# Variants of a minibinder against an AsnC family regulator

The target was an AsnC family transcriptional regulator from Pseudomonadota.

Target sequence: MKLDRIDIKILYELQKNGRITNVELAERVNLSPSPCLMRVKKLHAEGYIVRYSAQIDIAKLGRTLTVFTEITLKNHRQIDFSRFLAAIDKVDAAVECHRVSARYDYLTKFVAAGIGEYQEIMERLSDMDIGIDKYFSFVVLKSPIVKAHMPLPSLFPM

Starting binder sequence: MTDAELYAEIIRKIRAEPGLSEEEKRILLEYAESHAAMGGKKSKQMTPRQFFEQIMRVVKRASQ

Backbone model:
């Protein structure tokens, strides 16, 4: 890694507010505007900043259901994992899928309109020839803490 | 207990638990109703007994 502590702070601030002005960003990282802009341009050019996105307050749009699902596959060859992941990738409601060091293989996060839609998704996946052995669902009752930004200064304490 | 008796007990316990908010009760009741409609027929999902155990842990924690 060729980044310094200031570069890490810039990335951290941009995560929290991608529409921050260069002047304000410079103030937060203790630079004048010109060197701050140059660093931001370099971070873009080198691919550290992939894209900017809006964060949406989903609750204002309507009620949704979040489910974390433990999925176990019948077999554990690379082809079995690839086949399963290809199928999950096509499911819009499957917003995260993690291979974990547990008694099951994947922890997958689903966001669906409700329990009925989630159940339909799991029935379809279970009926497909993608090697699912069993699954356990944990319906989320509350999400009191959700952070969209990574703790870059503590992760990379240059 | 039969499967029907398990789901009836789940619903009764959820409704009676003052430690659960109304939103939590609504989510859990909808989940229980959906799981009951399937009757544990899908061999790949949790059985009615496993579901009962999961929900009773939630209710027990809420009562503390």
């Amino acid at each position: 890694m060729k980044l310094d502590r200031i570069d890490i702070k810039i990335l951290y601030e941009l995560q929290k507010n991608g529409r921050i002005t260069n002047v304000e960003l410079a103030e937060r990282v203790n630079l004048s505007p010109s060197p701050c802009l140059m660093r931001v341009k370099k971070l873009h050019a080198e691919g550290y900043i992939v894209r900017y996105s809006a964060q949406i307050d989903i609750a204002k749009l309507g009620r949704t259901l979040t489910v974390f699902t433990e999925i176990t596959l019948k077999n554990h060859r690379q082809i079995d994992f690839s086949r399963f992941l290809a199928a999950i990738d096509k499911v819009d409601a499957a917003v995260e899928c993690h291979r974990v060091s547990a008694r099951y293989d994947y922890l997958t996060k689903f966001v669906a309109a409700g329990i009925g839609e989630y159940q339909e998704i799991m029935e379809r996946l279970s009926d497909m020839d993608i090697g699912i052995d069993k699954y356990f669902s944990f319906v989320v009752l509350k999400s009191p803490i959700v952070k969209a930004h990574m703790p870059l200064p503590s992760l990379f304490p240059m | 207990m039969t499967d029907a008796e398990l789901y009836a007990e789940i619903i009764r316990k959820i409704r009676a638990e003052p430690g659960l908010s109304e939103e939590e009760k609504r989510i859990l009741l909808e989940y229980a109703e959906s799981h009951a409609a399937m009757g544990g027929k899908k061999s790949k999902q949790m059985t009615p007994r496993q579901f009962f155990e999961q929900i009773m842990r939630v209710v027990k924690r809420a009562s503390q």

All structures and binding effects described here were computed, and none was measured.

## 1. M38N

M38N was predicted to leave binding about the same. In the binder's second helix, M38 had rested against target Q119 and E123, which the shorter asparagine only grazed. The methionine's contact therefore seemed to contribute little. The starting design remained the parent, meaning the best design so far, from which each mutant was made and against which it was judged.

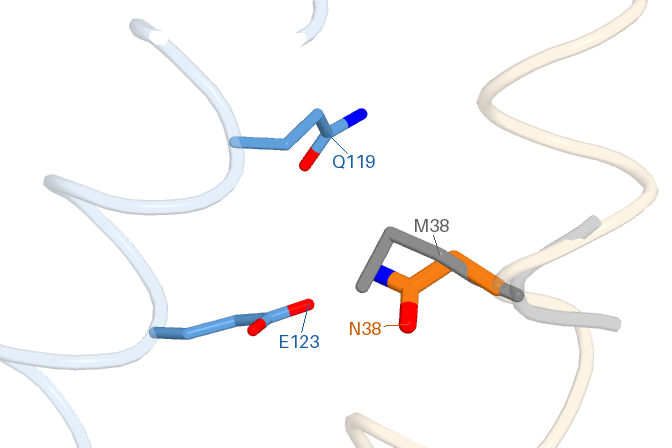
M38N beside target Q119 and E123, with the old side chain in gray, the new one in orange and target residues in blue. The close-ups each come from a single predicted structure, whose polar contacts are dashed; a bond that most other predictions lack is treated as absent in the text.

## 2. K42N

The predicted effect of K42N was positive. In the loop between the binder's second and third helices, K42 had leaned on target E123 without forming a salt bridge. Asparagine instead made hydrogen bonds to target S126 and Y135, so a short amide probably suited these hydroxyl-bearing neighbors better than a long, flexible lysine. This mutant became the parent.

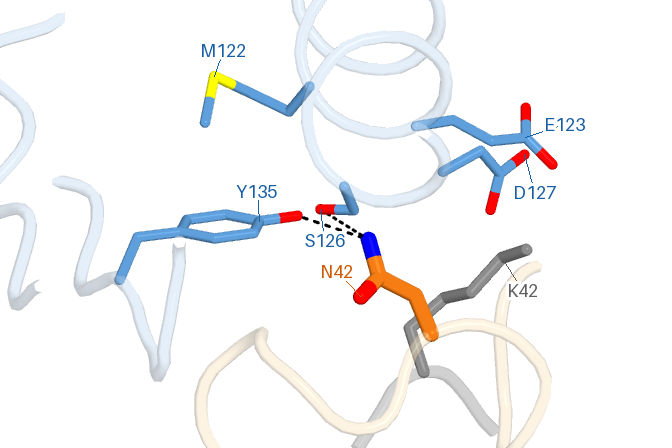
K42N with target M122, E123, S126, D127 and Y135.

## 3. E24W/N42Y

E24W/N42Y was predicted to impair binding severely. Binder E24, in helix 2, had formed a salt bridge with target K142, while N42 had bonded to target S126 and Y135. With bulky aromatics at both positions, the binder could not be placed reliably on the target. Loss of the polar contacts was a plausible cause, but the two swaps could not be judged separately.

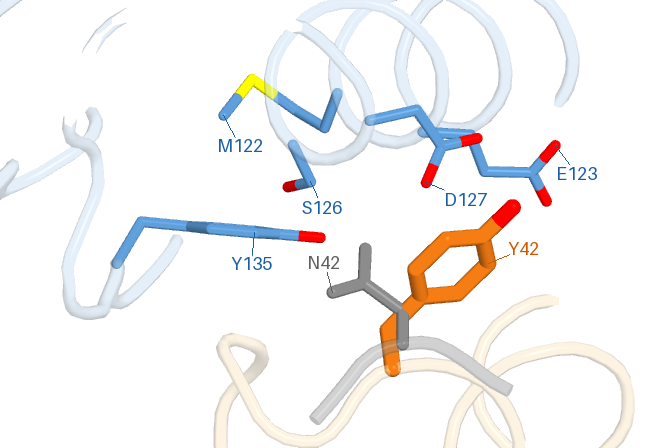
N42Y among target M122, E123, S126, D127 and Y135.

## 4. K44Y/Q54F

For K44Y/Q54F, the predicted effect was strongly negative. The binder's loop residue K44 had lain along target S126, I132, D133 and Y135, hydrogen bonding to the backbone of S126 and I132. Binder Q54, in helix 3, had bonded to the backbone of target S137. The mutant gave no trustworthy model of the complex, perhaps because neither ring could reproduce those bonds to the target's main chain.

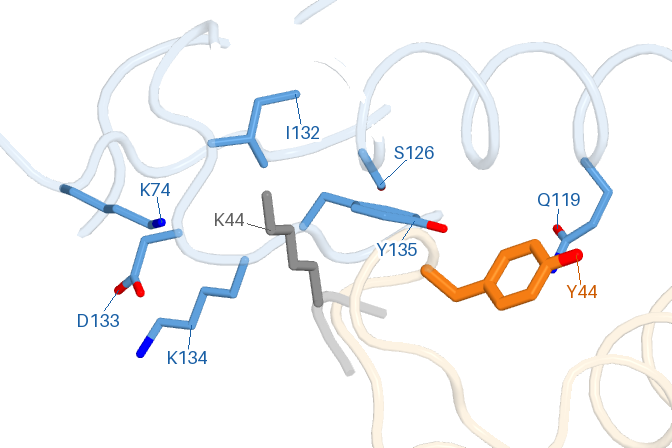
K44Y laid onto the parent's pose, near target K74, S126, I132, D133 and Y135.

## 5. M46Q

M46Q was predicted to improve binding. Methionine at this binder loop position had touched target F136 and S137. Glutamine, similar in length, kept the contact with F136 and added a hydrogen bond to the S137 backbone. That bond to a target strand apparently outweighed the loss of the one between binder N42 and target S126. The swap joined K42N in the parent.

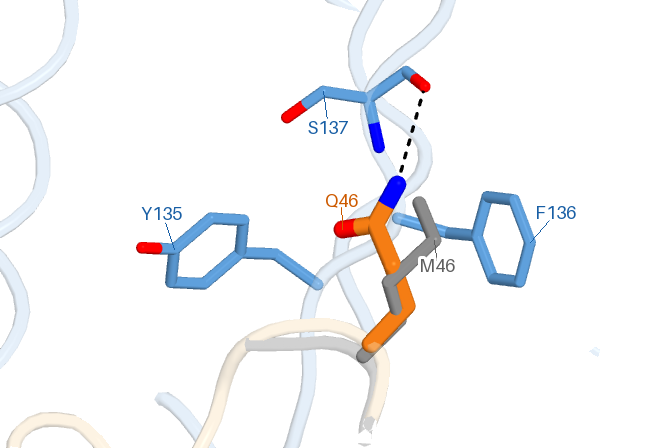
M46Q next to target Y135, F136 and S137.

## 6. Y31V/Q45Y

A large negative effect was predicted for Y31V/Q45Y. From helix 2, binder Y31 had covered target I115 and V139 and bonded to the S137 backbone, while the loop's Q45 had sat against target Y135. The mutant's placement was too uncertain to reveal new contacts. Valine may have been too short to span the hydrophobic patch, although the tyrosine at position 45 could also have been responsible.

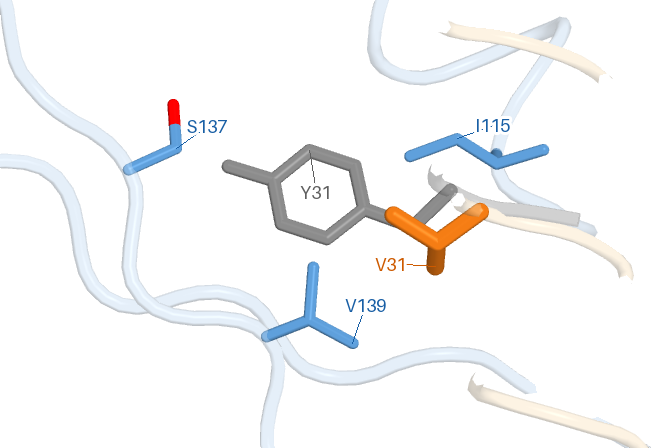
Y31V with target I115, S137 and V139.

## 7. I27E/Q46L

Together, I27E/Q46L were predicted to impair binding greatly. Binder I27, in helix 2, had made a hydrophobic contact with target L141, and Q46 had engaged target F136 and the S137 backbone. No dependable bound arrangement emerged. In chemical terms, a charged glutamate would be a poor partner for L141, and a leucine side chain could not supply the glutamine's hydrogen bond, so either swap may have hurt.

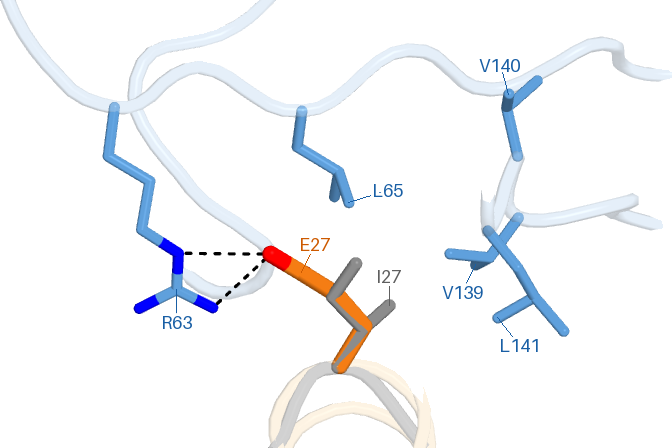
I27E near target R63, L65, V139, V140 and L141.

## 8. E30D

The predicted effect of E30D was neutral. Glutamate at this position in binder helix 2 had only brushed target I115, and aspartate did the same. Shortening a peripheral side chain while keeping its charge seemed to matter little, and the parent kept E30.

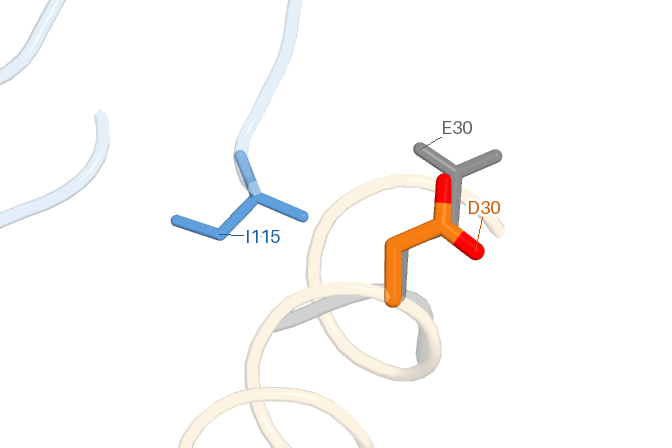
E30D beside target I115.

## 9. S34A

S34A left predicted binding essentially unchanged. Binder S34, in helix 2, had contacted target I115 and hydrogen bonded to Q119. Alanine still met I115 and bonded to Q119 through its own backbone, which suggested that the serine hydroxyl was dispensable. The swap was not carried forward.

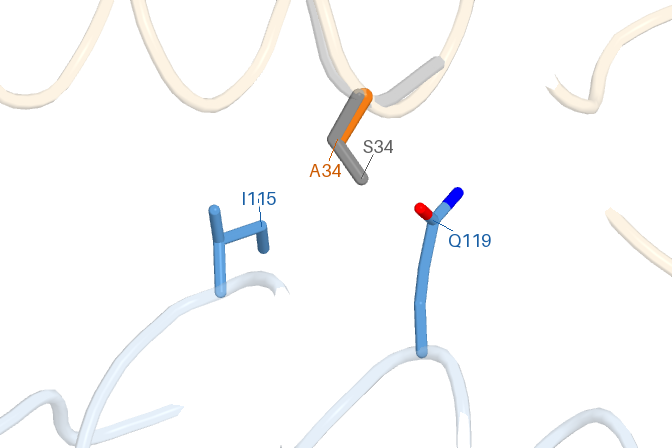
S34A with target I115 and Q119.

## 10. N42K/Q54I

N42K/Q54I had a strongly negative predicted effect. In the parent, N42 had bonded to target Y135, and Q54 had touched target F136 while bonding to the S137 backbone. Neither replacement held a lasting contact with the target. Lysine had already been the poorer residue at position 42 in mutant 2, and isoleucine lacked the amide used at position 54, so both swaps may have contributed.

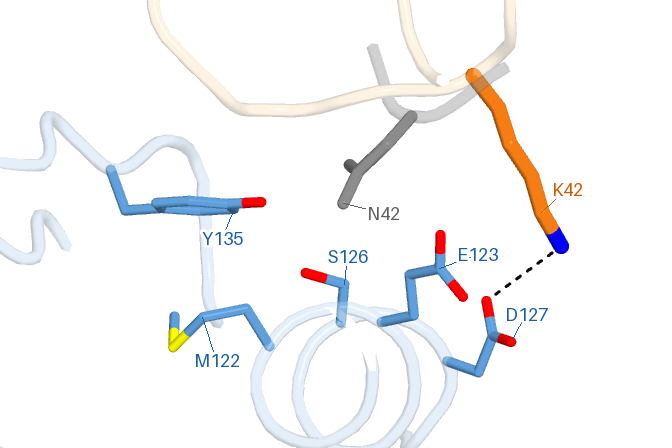
N42K among target M122, E123, S126, D127 and Y135.

## 11. K44D

On its own, K44D was predicted to impair binding severely. Aspartate stayed against target Y135, with a backbone hydrogen bond, but lost the lysine's bonds to target S126 and I132. Binder Y31 and Q46 also lost their bonds to the target S137 backbone, and binder N42 its bond to Y135. A new contact between binder Q45 and target K134 did not compensate.

The lysine had sat near the like charge of target K74, so an acid might have looked attractive here. The result suggested that lysine's reach and its ability to donate hydrogen bonds counted for more than that repulsion.

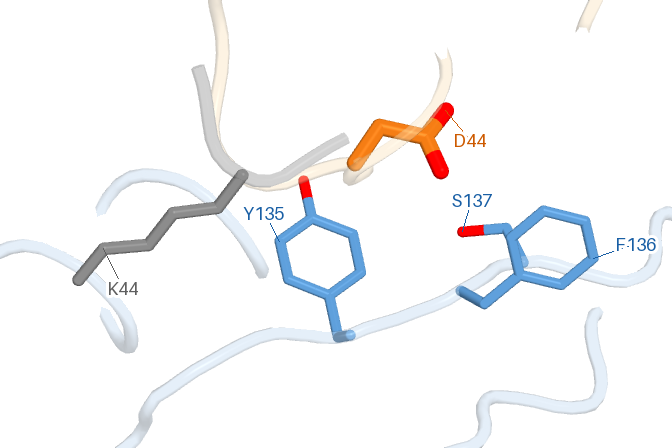
K44D with target Y135, F136 and S137, the parent binder laid onto the mutant's pose.

## 12. Y31G/Q54R

The predicted effect of Y31G/Q54R was negative and large. Both binder residues had bonded to the backbone of target S137, with Y31 also covering target I115 and V139, and Q54 touching target F136. The complex could not be modelled with confidence. Glycine removed the ring and may have loosened helix 2, while arginine may have fitted poorly in the glutamine's place.

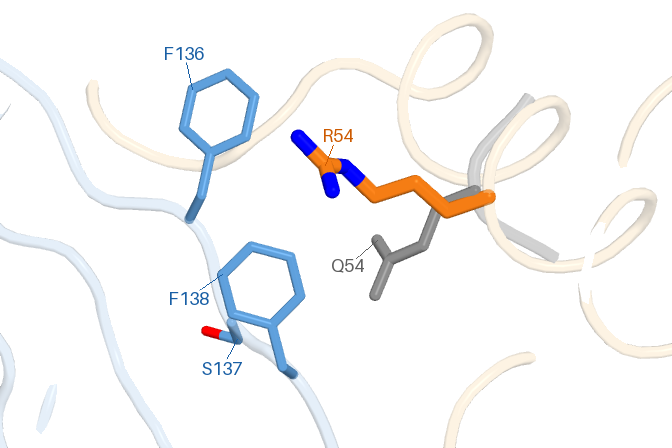
Q54R beside target F136, S137 and F138.

## 13. I27W/Y31S

I27W/Y31S was predicted to impair binding sharply. One helical turn apart, binder I27 and Y31 had together met the hydrophobic target residues L141, I115 and V139. The mutant had no reliable position on the target, so crowding by tryptophan and a gap left by serine were only possible explanations. As in mutants 6 and 12, a smaller residue at position 31 accompanied a large predicted loss, each time alongside a second swap.

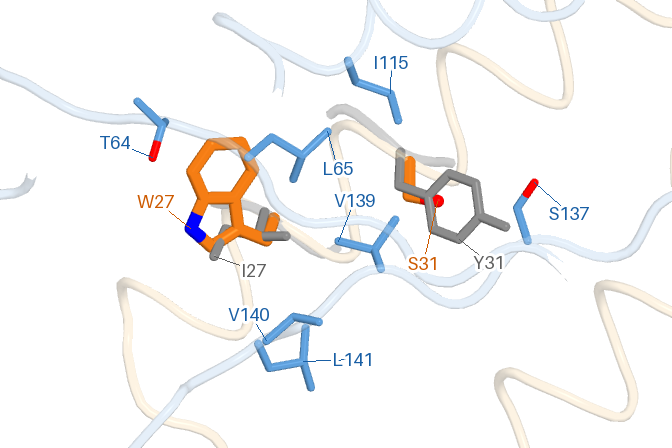
I27W/Y31S with target residues including L65, I115, S137, V139 and L141.

## 14. K44F

K44F produced a strongly negative predicted effect. Phenylalanine left the lysine's site around target S126, I132 and Y135 and settled against target I115, Y118 and Q119. Binder Q45 gained a bond to the Y135 backbone, but binder Y31 and N42 lost their bonds to target S137 and Y135, and binder M38 parted from target E123. As with aspartate, a side chain unable to donate hydrogen bonds seemed to leave the loop without its anchor.

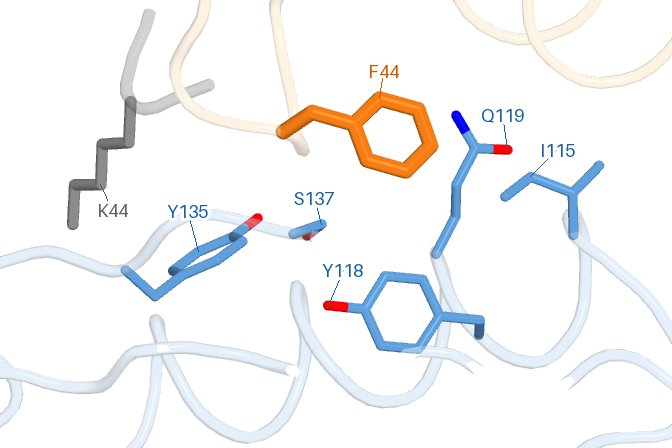
K44F with target I115, Y118, Q119, Y135 and S137, the parent binder laid onto the mutant's pose.

## 15. E24I/N42V

E24I/N42V was predicted to impair binding. At binder position 24, isoleucine traded the salt bridge with target K142 for a contact with target L141, which binder I27 no longer touched. Valine at position 42 lost the bond to target Y135 and found no consistent partner. The mutant thus appeared to give up polar interactions for little net hydrophobic gain, and the parent stayed as it had been since mutant 5.

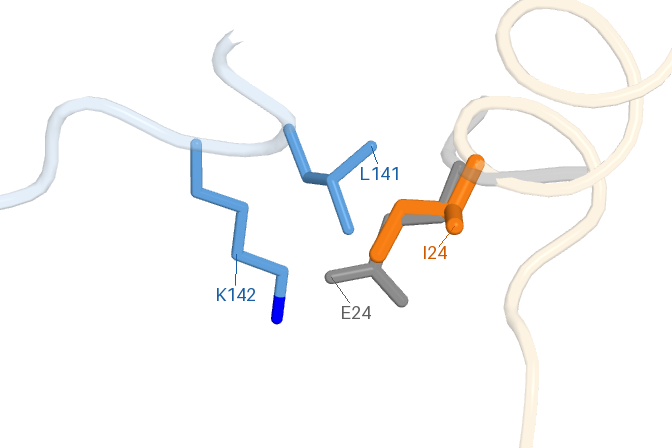
E24I next to target L141 and K142.

## 16. Y31F/M38Y

For Y31F/M38Y, the predicted effect was positive. Binder F31 lost the tyrosine's hydrogen bond to the target S137 backbone but lay against I115, S137 and V139, implying that the ring mattered more than the hydroxyl. Farther along helix 2, Y38 contacted both target Q119 and E123, where the parent's methionine had reached only E123. Binder N42 also gained contact and a hydrogen bond with E123.

Broader coverage of the target helix may have helped, though neither swap was tested alone. Both passed into the new parent.

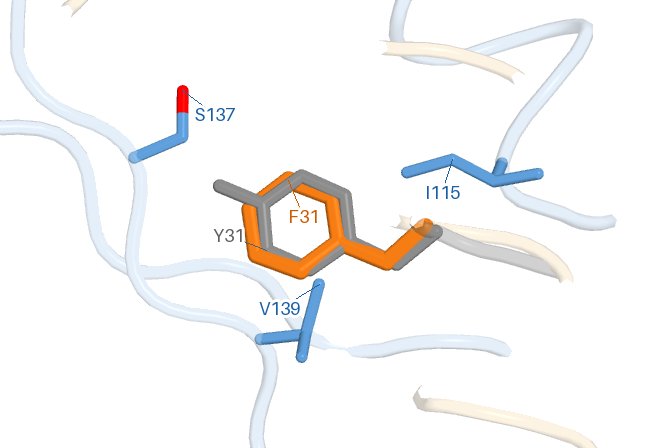
Y31F with target I115, S137 and V139.

## 17. G39A/Q50E

G39A/Q50E was predicted to improve binding. In binder helix 3, E50 preserved the glutamine's contact with target F136 and added a salt bridge to target K134, while binder S43 lost its backbone bond to that lysine. Position 39 had no persistent target contact as either glycine or alanine, although alanine may have steadied helix 2. The salt bridge was the more visible explanation, but its share could not be isolated. This mutant became the parent.

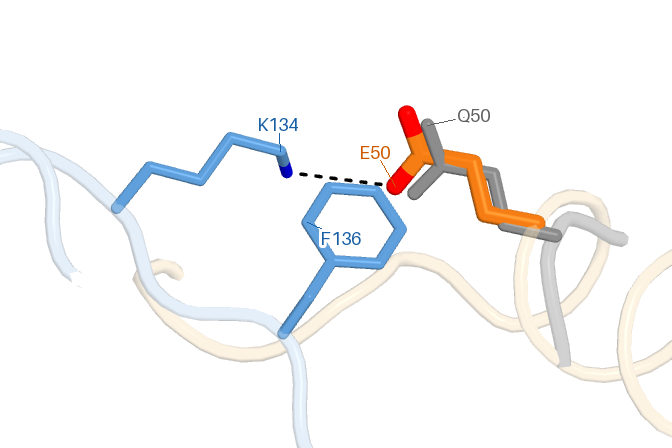
Q50E beside target K134 and F136.

## 18. N42H/K44H

The predicted effect of N42H/K44H was negative. Binder H42 only skimmed target E123 and D127, losing the asparagine's bonds to E123 and Y135. Binder H44 stayed against target S126, D133 and Y135 and kept the main-chain pairing with Y135, but bonded to the backbone of D133 instead of S126 and I132. This partial imitation of lysine might explain why the loss was milder than with aspartate or phenylalanine. Neither swap was kept.

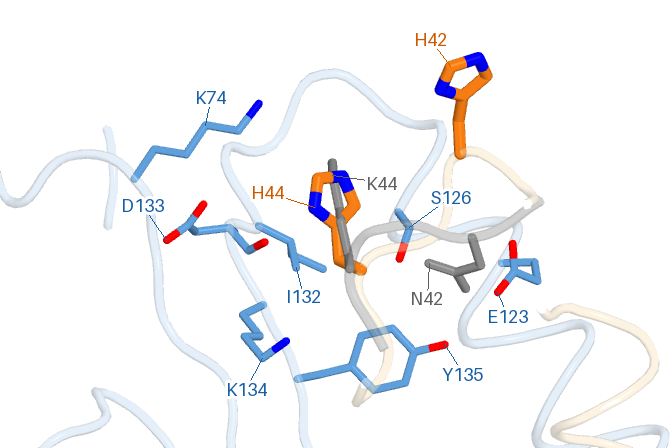
N42H/K44H with target K74, E123, S126, I132, D133, K134 and Y135.

## The final design and what the target favored

The best design was mutant 17, which carried Y31F/M38Y/G39A/K42N/M46Q/Q50E and was predicted to bind far better than the start.

Final binder sequence: MTDAELYAEIIRKIRAEPGLSEEEKRILLEFAESHAAYAGKNSKQQTPREFFEQIMRVVKRASQ

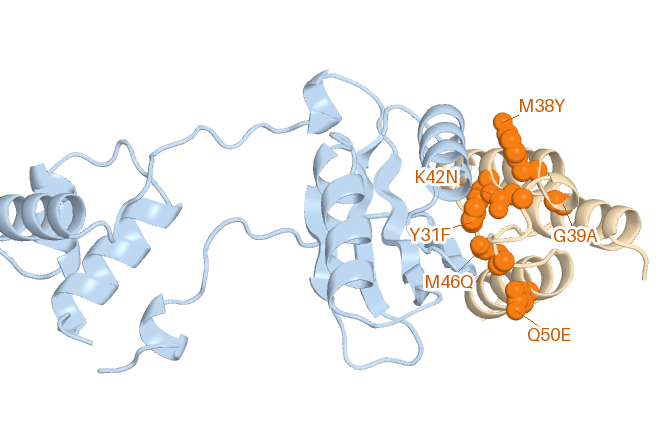
The whole final complex, with the target in pale blue, the binder in pale orange and side chains that differ from the start as orange spheres.

The predictions favored a polar binder loop that hydrogen bonded to the target, especially to its backbone. The clearest requirement was lysine at position 44, reaching the main chain of target S126 and I132. Amides suited the positions on either side: asparagine at 42 for target E123 and Y135, and glutamine at 46 for the S137 backbone. In helix 3, the best design kept Q54 bonded to that same backbone and offered an acid at 50 to target K134.

Along helix 2, the favored designs set hydrophobic I27 and L28 against target L141, an aromatic ring at 31 over target I115 and V139, and tyrosine at 38 across target Q119 and E123. Serine and alanine served about equally at 34, as did either acid at 30.

The predictions argued most directly against aspartate or phenylalanine at binder position 44. On the less certain evidence of paired swaps, they also disfavored shrinking residue 31, putting charge or bulk at 27, making 24 hydrophobic, and replacing the amides at 42, 46 and 54.